# A nanobody against a Rhizobium response regulator receiver domain

The target is a response regulator receiver domain-containing protein from Rhizobium.

Target sequence: MSEVAKLDGKKILIVEDEFFLAVDTAQSLEDAGAHVLGPCGNKDEALRILAEHSPSAALLDINLGDGSDFTVAEALAVRGIPFVFMTGYDLELIPPQFAGVARLQKPMRLRQIVDALETII

Starting nanobody, numbered sequentially along the chain: QVQLQESGGGLVQAGGSLRLSCAASGRTISDYATGWFRQAPGKEREFVAAISWLEGVTYDADSVKGRFAISRDNAKNTVYLQMNSLKPEDTAVYYCAATAKLVRLTRPEEYDYWGQGTQVTVSS

Backbone model:
Amino acid sequence: MSEVAKLDGKKILIVEDEFFLAVDTAQSLEDAGAHVLGPCGNKDEALRILAEHSPSAALLDINLGDGSDFTVAEALAVRGIPFVFMTGYDLELIPPQFAGVARLQKPMRLRQIVDALETII
Amino acid sequence: QVQLQESGGGLVQAGGSLRLSCAASGRTISDYATGWFRQAPGKEREFVAAISWLEGVTYDADSVKGRFAISRDNAKNTVYLQMNSLKPEDTAVYYCAATAKLVRLTRPEEYDYWGQGTQVTVSS
């Protein structure tokens, strides 16, 4: 079965503040059949999208803007929406509450993203 | 070990209000995400509302949105469910539950600790 079939019809929220990466990731997932919510680059936009939509899953940059603020992750958790952290090259601090959340280290390949999302959906 | 005890249930007329309490002991409640669930006779346990760990982010099920509000008082080590505009369909045993894990918090099977439940009965 092709990679495209795994996410067809799924709504994926992307929260990433680096513009080029956000757009490229969104385009790649849309080419793979997903419907992308956002992409959005900040907490307030992500929370507005969650108030109006129910994603199947989310990709969430672990270092969104000012660091140490996990409000979007907690919002996803209380809504029952699974998610994957996108991490940089260095090890980032993750609160123990999120230790079981899958992480994808940037730069990511489409196959890695699709496999991670399909596993958690 | 956290231990949870619900209180505040009872009989109330439709349109009325109740406030349920979930008192925690043994551990600090804000180290846990807390959820309220309810179970009517012959039905599966249903998600009502959740409040997250540190940030205290809340989420309510669609069936109670705008009518119920979950909150937490860390000084009293207690989570509350304010229930307004009650309907006969809200009649159920209400349970609070807690988990220290990041999981899908609308699913009752993801919670490690449960209270014994408190009955809410809404009459016409």

All structures and binding effects here are model predictions, and experiments might show something different.

## Positions 102 and 53, around the target's Q97

The first trial is L102M. In the binder's CDR3, L102 rests against the target's A77, F83, F98 and V101 and shares a backbone hydrogen bond with Q97. The variant is predicted to bind more tightly and becomes the reference, the design that new trials build on and are compared with.

M102 keeps the backbone bond and touches the target's E74, Q97 and F98, while the binder's W53 shifts from E74 to P95. An unbranched, flexible side chain may be easier to accommodate here.

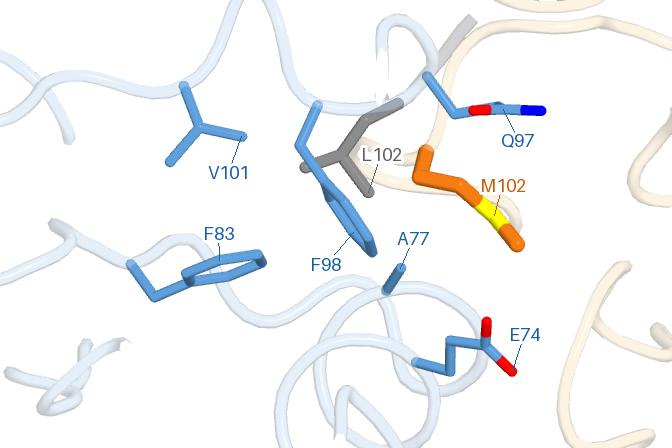
L102M, with the old side chain in gray, the new one in orange, and target residues E74, A77, F83, Q97, F98 and V101 in blue. These views use one predicted model apiece and draw its polar contacts as dashes; the text follows the consensus of the predictions, so the two can differ.

Next is W53A in CDR2, where the tryptophan lies against the target's P95 and Q97. The modelling suggests better binding, and A53 joins M102 in the reference.

Alanine only grazes the target's E74 and Q97, but the binder's L54 takes over the contact with P95. The binder's E55 leaves T71 and comes near the like-charged E74. Removing the large ring may let the loop settle well enough to outweigh that repulsion.

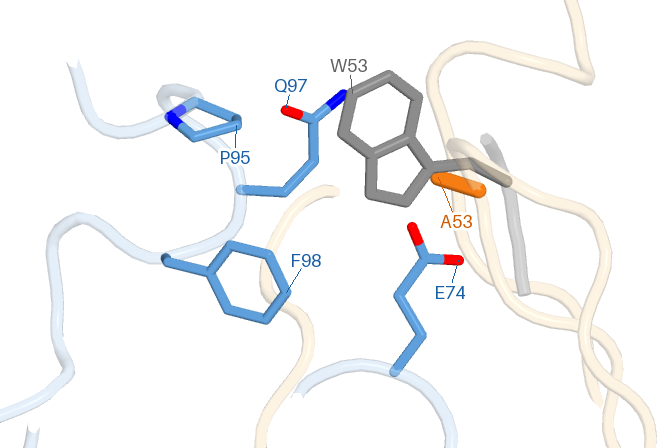
W53A with target residues E74, P95, Q97 and F98.

## Positions 105 and 59, on the target's helix

L105F alters a CDR3 leucine that covers the target's A77 and V78 and makes a backbone hydrogen bond with A77. In this binder, it is predicted to reduce binding sharply. No reliable bound structure emerges, so crowding by the larger ring is only a guess.

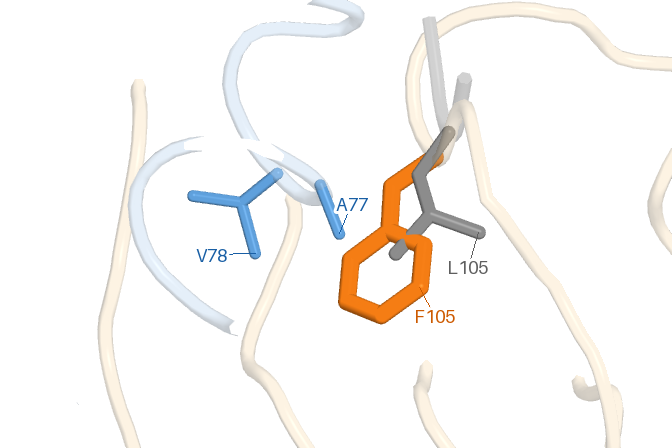
L105F with target residues A77 and V78.

Y59M replaces a CDR2 tyrosine lying across the target's V78 and R79. It produces much weaker predicted binding. Methionine reaches the same residues, and the binder's M102 even gains A77, so contacts alone don't explain the loss. A flat ring may cover this surface better than a flexible chain.

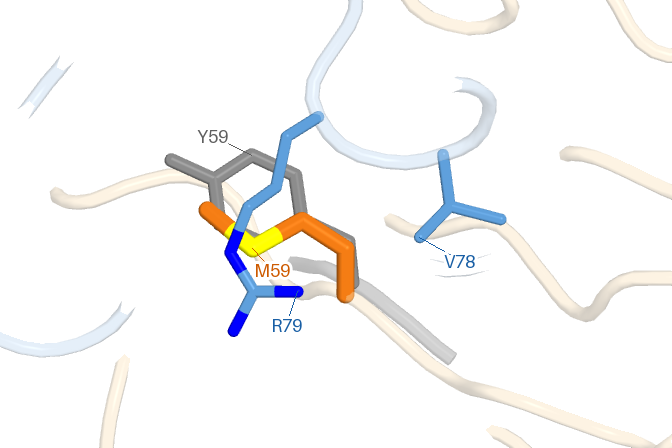
Y59M with target residues V78 and R79.

L105T puts a small polar residue in place of the leucine on the target's A77 and V78. The computed effect on binding is a large reduction. Threonine keeps the backbone bond and adds hydrogen bonds to the backbone of both residues, but no longer nestles against V78. Those bonds seem a poor trade for leucine's nonpolar fit.

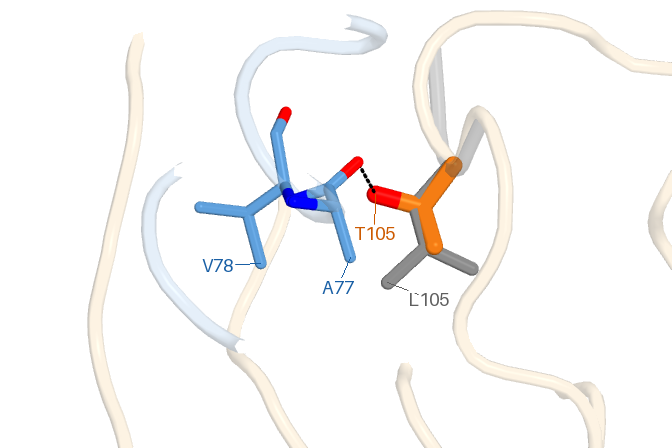
L105T with target residues A77 and V78.

L105P swaps the same leucine, with its backbone bond to the target's A77, for proline. The interaction is expected to be badly undermined, and the variant cannot be placed with confidence. Proline lacks a backbone NH and restricts the loop's shape, either of which could disrupt that bond.

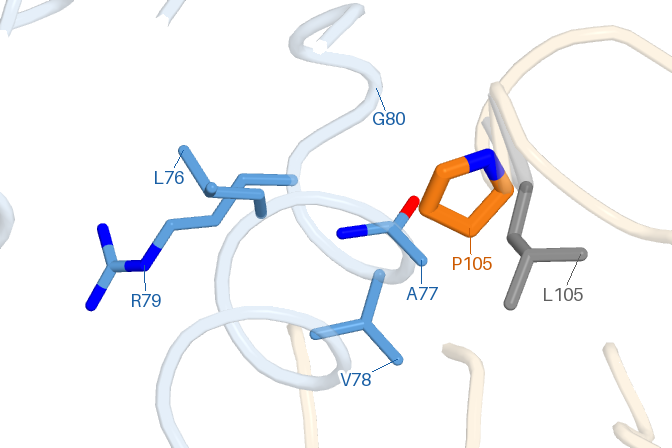
L105P laid onto the earlier design's pose, with target residues L76 through G80.

## Side-chain size across CDR2 and CDR3

M102W enlarges the residue that touches the target's E74, Q97 and F98. The variant is predicted to bind far more loosely than the reference.

Tryptophan still meets Q97 and F98 but loses E74 and the backbone bond to Q97. Elsewhere, the binder's D31 loses its hydrogen bond to Q97, and L54 leaves P95. The bulk probably pushes neighboring binder residues out of place.

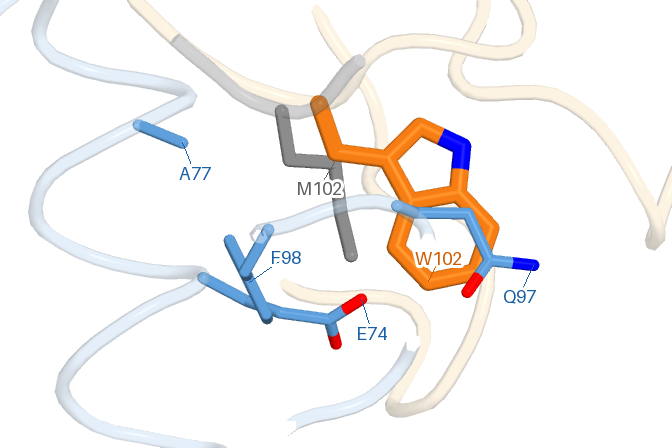
M102W with target residues E74, A77, Q97 and F98.

V57Y changes a CDR2 valine seated on the target's E74 and A75. The calculation suggests much poorer binding and yields no trustworthy arrangement of the complex. A tyrosine may simply be too big to sit this close to the helix.

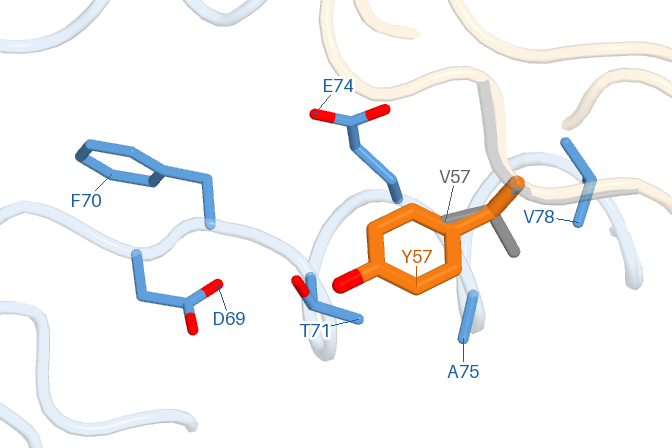
V57Y laid onto the earlier design's pose, with target residues D69, F70, T71, E74, A75 and V78.

R104P removes a CDR3 arginine that leans on the target's P82 and hydrogen bonds to the backbone of I120. In this binder, the substitution cuts predicted binding steeply.

Proline touches the target's G80 and P82, but the I120 bond is gone, as is the bond from the binder's D31 to Q97. Proline may distort the loop, and it also removes a long, positively charged side chain.

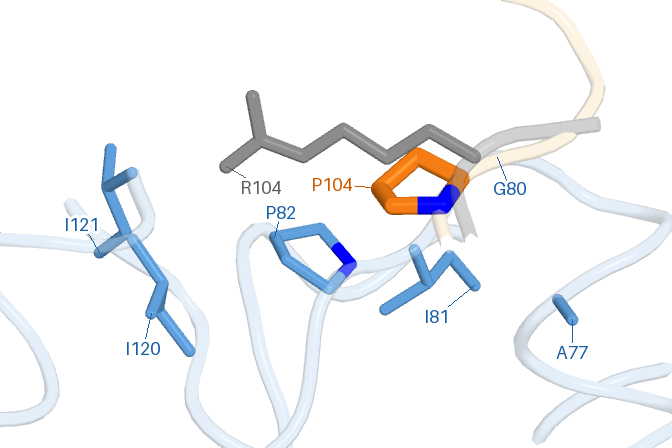
R104P with target residues A77, G80, I81, P82, I120 and I121.

A53R puts a long, charged residue where alanine only brushes the target's E74 and Q97. What it produces is far weaker predicted binding, with no dependable structure to inspect. Arginine could in principle pair with E74, but since alanine also outperforms tryptophan, this position seems to favor a small residue.

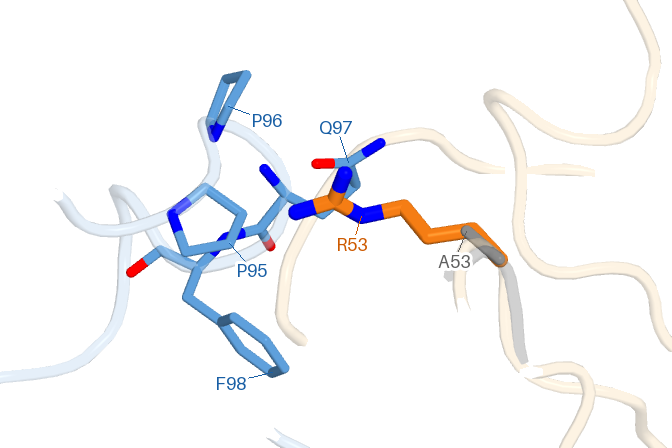
A53R laid onto the earlier design's pose, with target residues P95 through F98.

M102S shortens the methionine that meets the target's E74, Q97 and F98. Its predicted effect on binding is an improvement, so the reference now carries A53 and S102.

Serine itself hardly reaches Q97, and the binder's D31 loses its bond there. However, the binder's V103 now sits against the target's F98 and V101, A53 gains a backbone hydrogen bond to E74, and E55 is no longer close to that residue's charge. Less bulk at 102 appears to let the neighbors fit better, consistent with the tryptophan result.

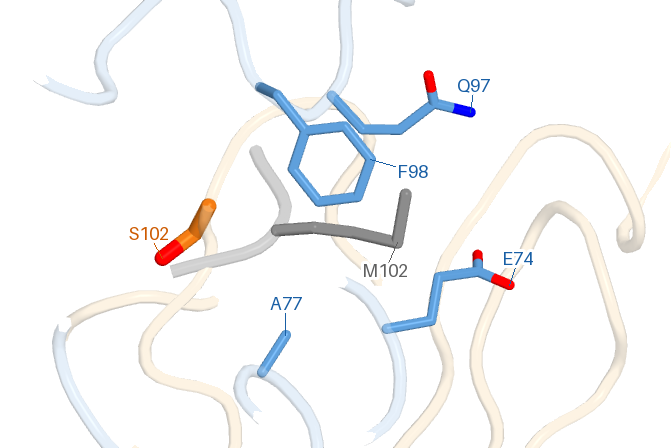
M102S with target residues E74, A77, Q97 and F98.

## The patch around the target's V78

A50L enlarges a CDR2 alanine in direct contact with the target's V78. The modelled interaction is severely undermined, and no convincing complex forms. Alanine probably fills the available space already.

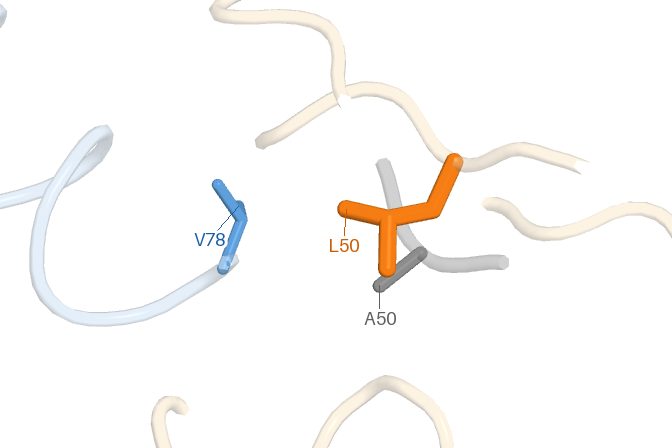
A50L with target residue V78.

Y59F removes the hydroxyl from the tyrosine on the target's V78 and R79. The variant is predicted to bind about as well as the reference, which keeps Y59. Phenylalanine holds both contacts. Taken with Y59M, this suggests that the aromatic ring matters and the hydroxyl adds little.

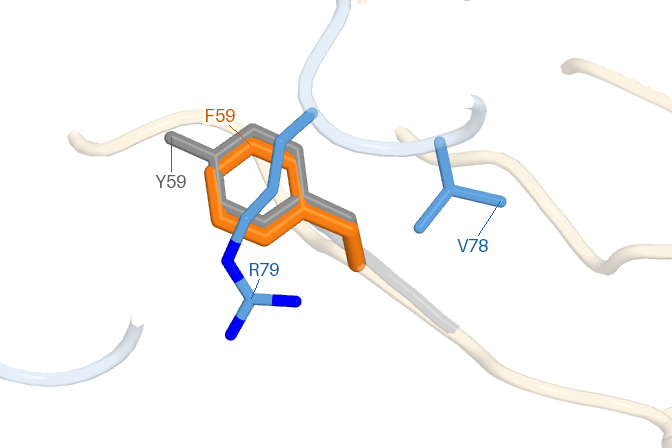
Y59F with target residues V78 and R79.

L105I moves the branch point of the side chain covering the target's A77 and V78. The modelling suggests much poorer binding.

Isoleucine retains both contacts and the backbone bond, but its neighbors shift. The binder's V103 loses the target's F98 and V101, while S102 picks up Q97 and F98, and L54 gains F70. Branching next to the backbone may force the loop into a less favorable shape.

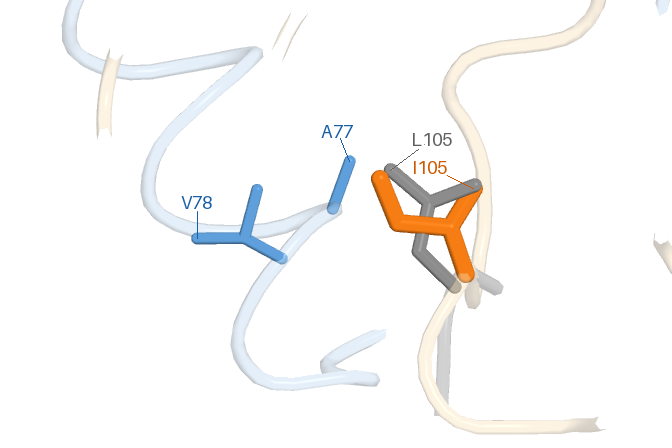
L105I with target residues A77 and V78.

## CDR3 positions 103 to 105

L105F returns, now with S102 in place, again replacing the leucine on the target's A77 and V78. In this binder, it is predicted to reduce binding, though less severely than before.

The ring keeps leucine's contacts and extends to the target's Q97. The binder's S102 gains a hydrogen bond to Q97, while L54 loses touch with it. The smaller residue at 102 may leave more room for phenylalanine, but leucine still appears to fit better.

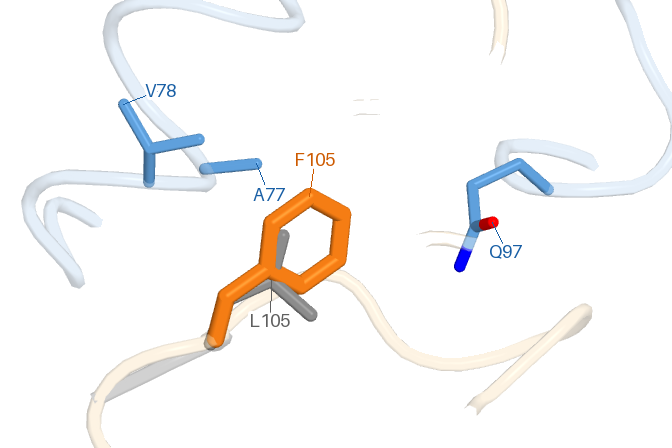
L105F with target residues A77, V78 and Q97.

V103A trims the valine resting on the target's F98 and V101. It produces essentially unaltered predicted binding, and the reference keeps V103.

Alanine holds F98 and trades V101 for F83. Again the binder's S102 bonds to Q97 as L54 lets go. This hydrophobic patch seems to accept either small nonpolar residue.

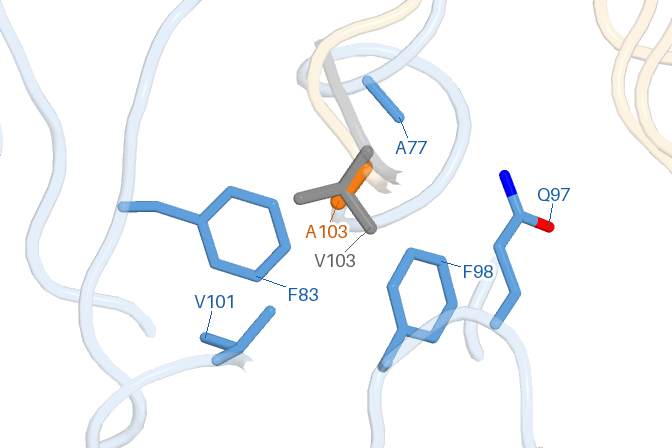
V103A with target residues A77, F83, Q97, F98 and V101.

L105V shortens the leucine on the target's A77 and V78. The expected effect on binding is a large reduction, and the variant's placement is unreliable. Valine branches next to the backbone, as threonine and isoleucine do, and that shared shape may suit this spot poorly.

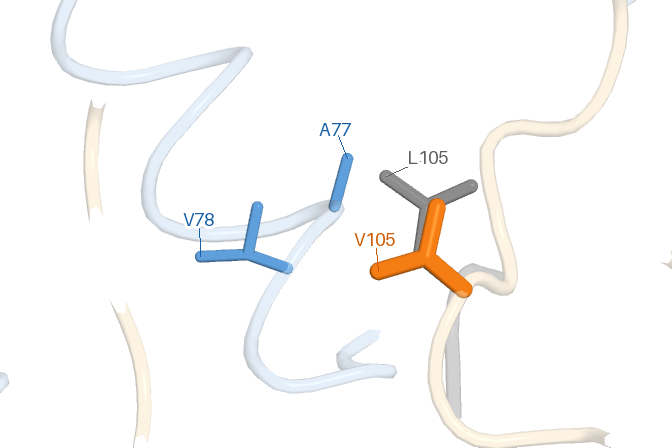
L105V with target residues A77 and V78.

R104K keeps the positive charge of the arginine that contacts the target's P82 and I120. The predicted interaction is largely undisturbed, and R104 stays.

Lysine only skims the target's A77 and G80, with no bond to I120. The binder's S102 gains Q97 and F98, while V103 loses V101. The I120 bond therefore looks dispensable, so proline's penalty more likely reflects its rigidity or lack of charge.

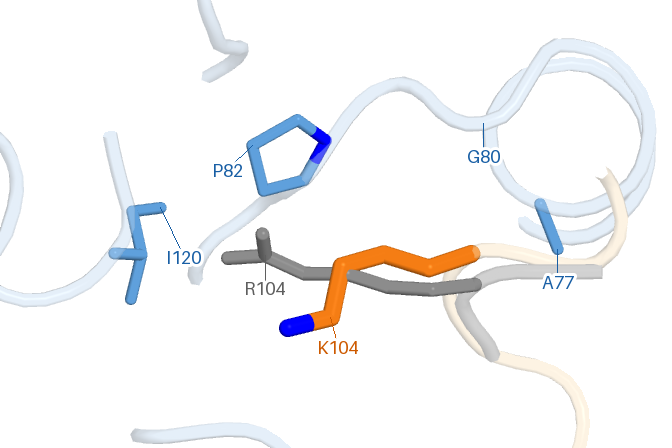
R104K with target residues A77, G80, P82 and I120.

## The whole interface

The best design carries W53A+L102S and is predicted to bind far better than the starting nanobody.

Final sequence: QVQLQESGGGLVQAGGSLRLSCAASGRTISDYATGWFRQAPGKEREFVAAISALEGVTYDADSVKGRFAISRDNAKNTVYLQMNSLKPEDTAVYYCAATAKSVRLTRPEEYDYWGQGTQVTVSS

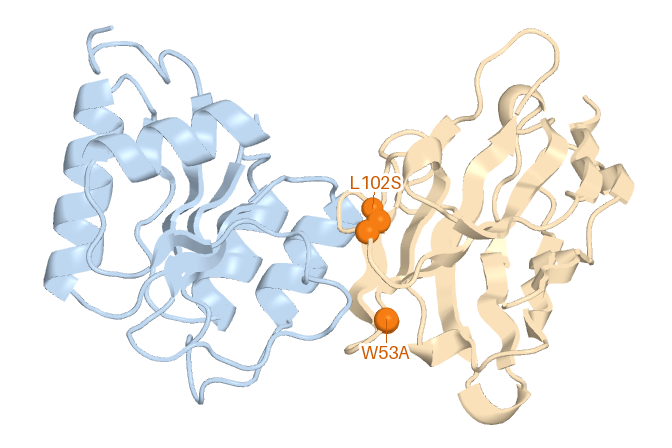
The final complex, with the target in pale blue, the binder in pale orange, and side chains that differ from the start as orange spheres.

The predictions favor a close nonpolar fit around the target's A77 and V78. That means leucine at binder position 105, with its backbone bond to A77, an aromatic ring at 59, and compact residues at 50 and 57. The binder's T106, never varied, adjoins this patch at the target's R79 and G80.

They also favor small side chains at binder positions 53 and 102, apparently so that neighbors can make the contacts. The binder's 52 to 55 stretch hydrogen bonds to the target's E74, L54 covers P95 and Q97, and position 103 meets F98, where valine or alanine serves. Position 104 accepts arginine or lysine.

The changes to avoid, by these predictions, are added bulk at 50, 53, 57 or 102, loss of the ring at 59, proline at 104, and every replacement tried for L105, even the closely related isoleucine.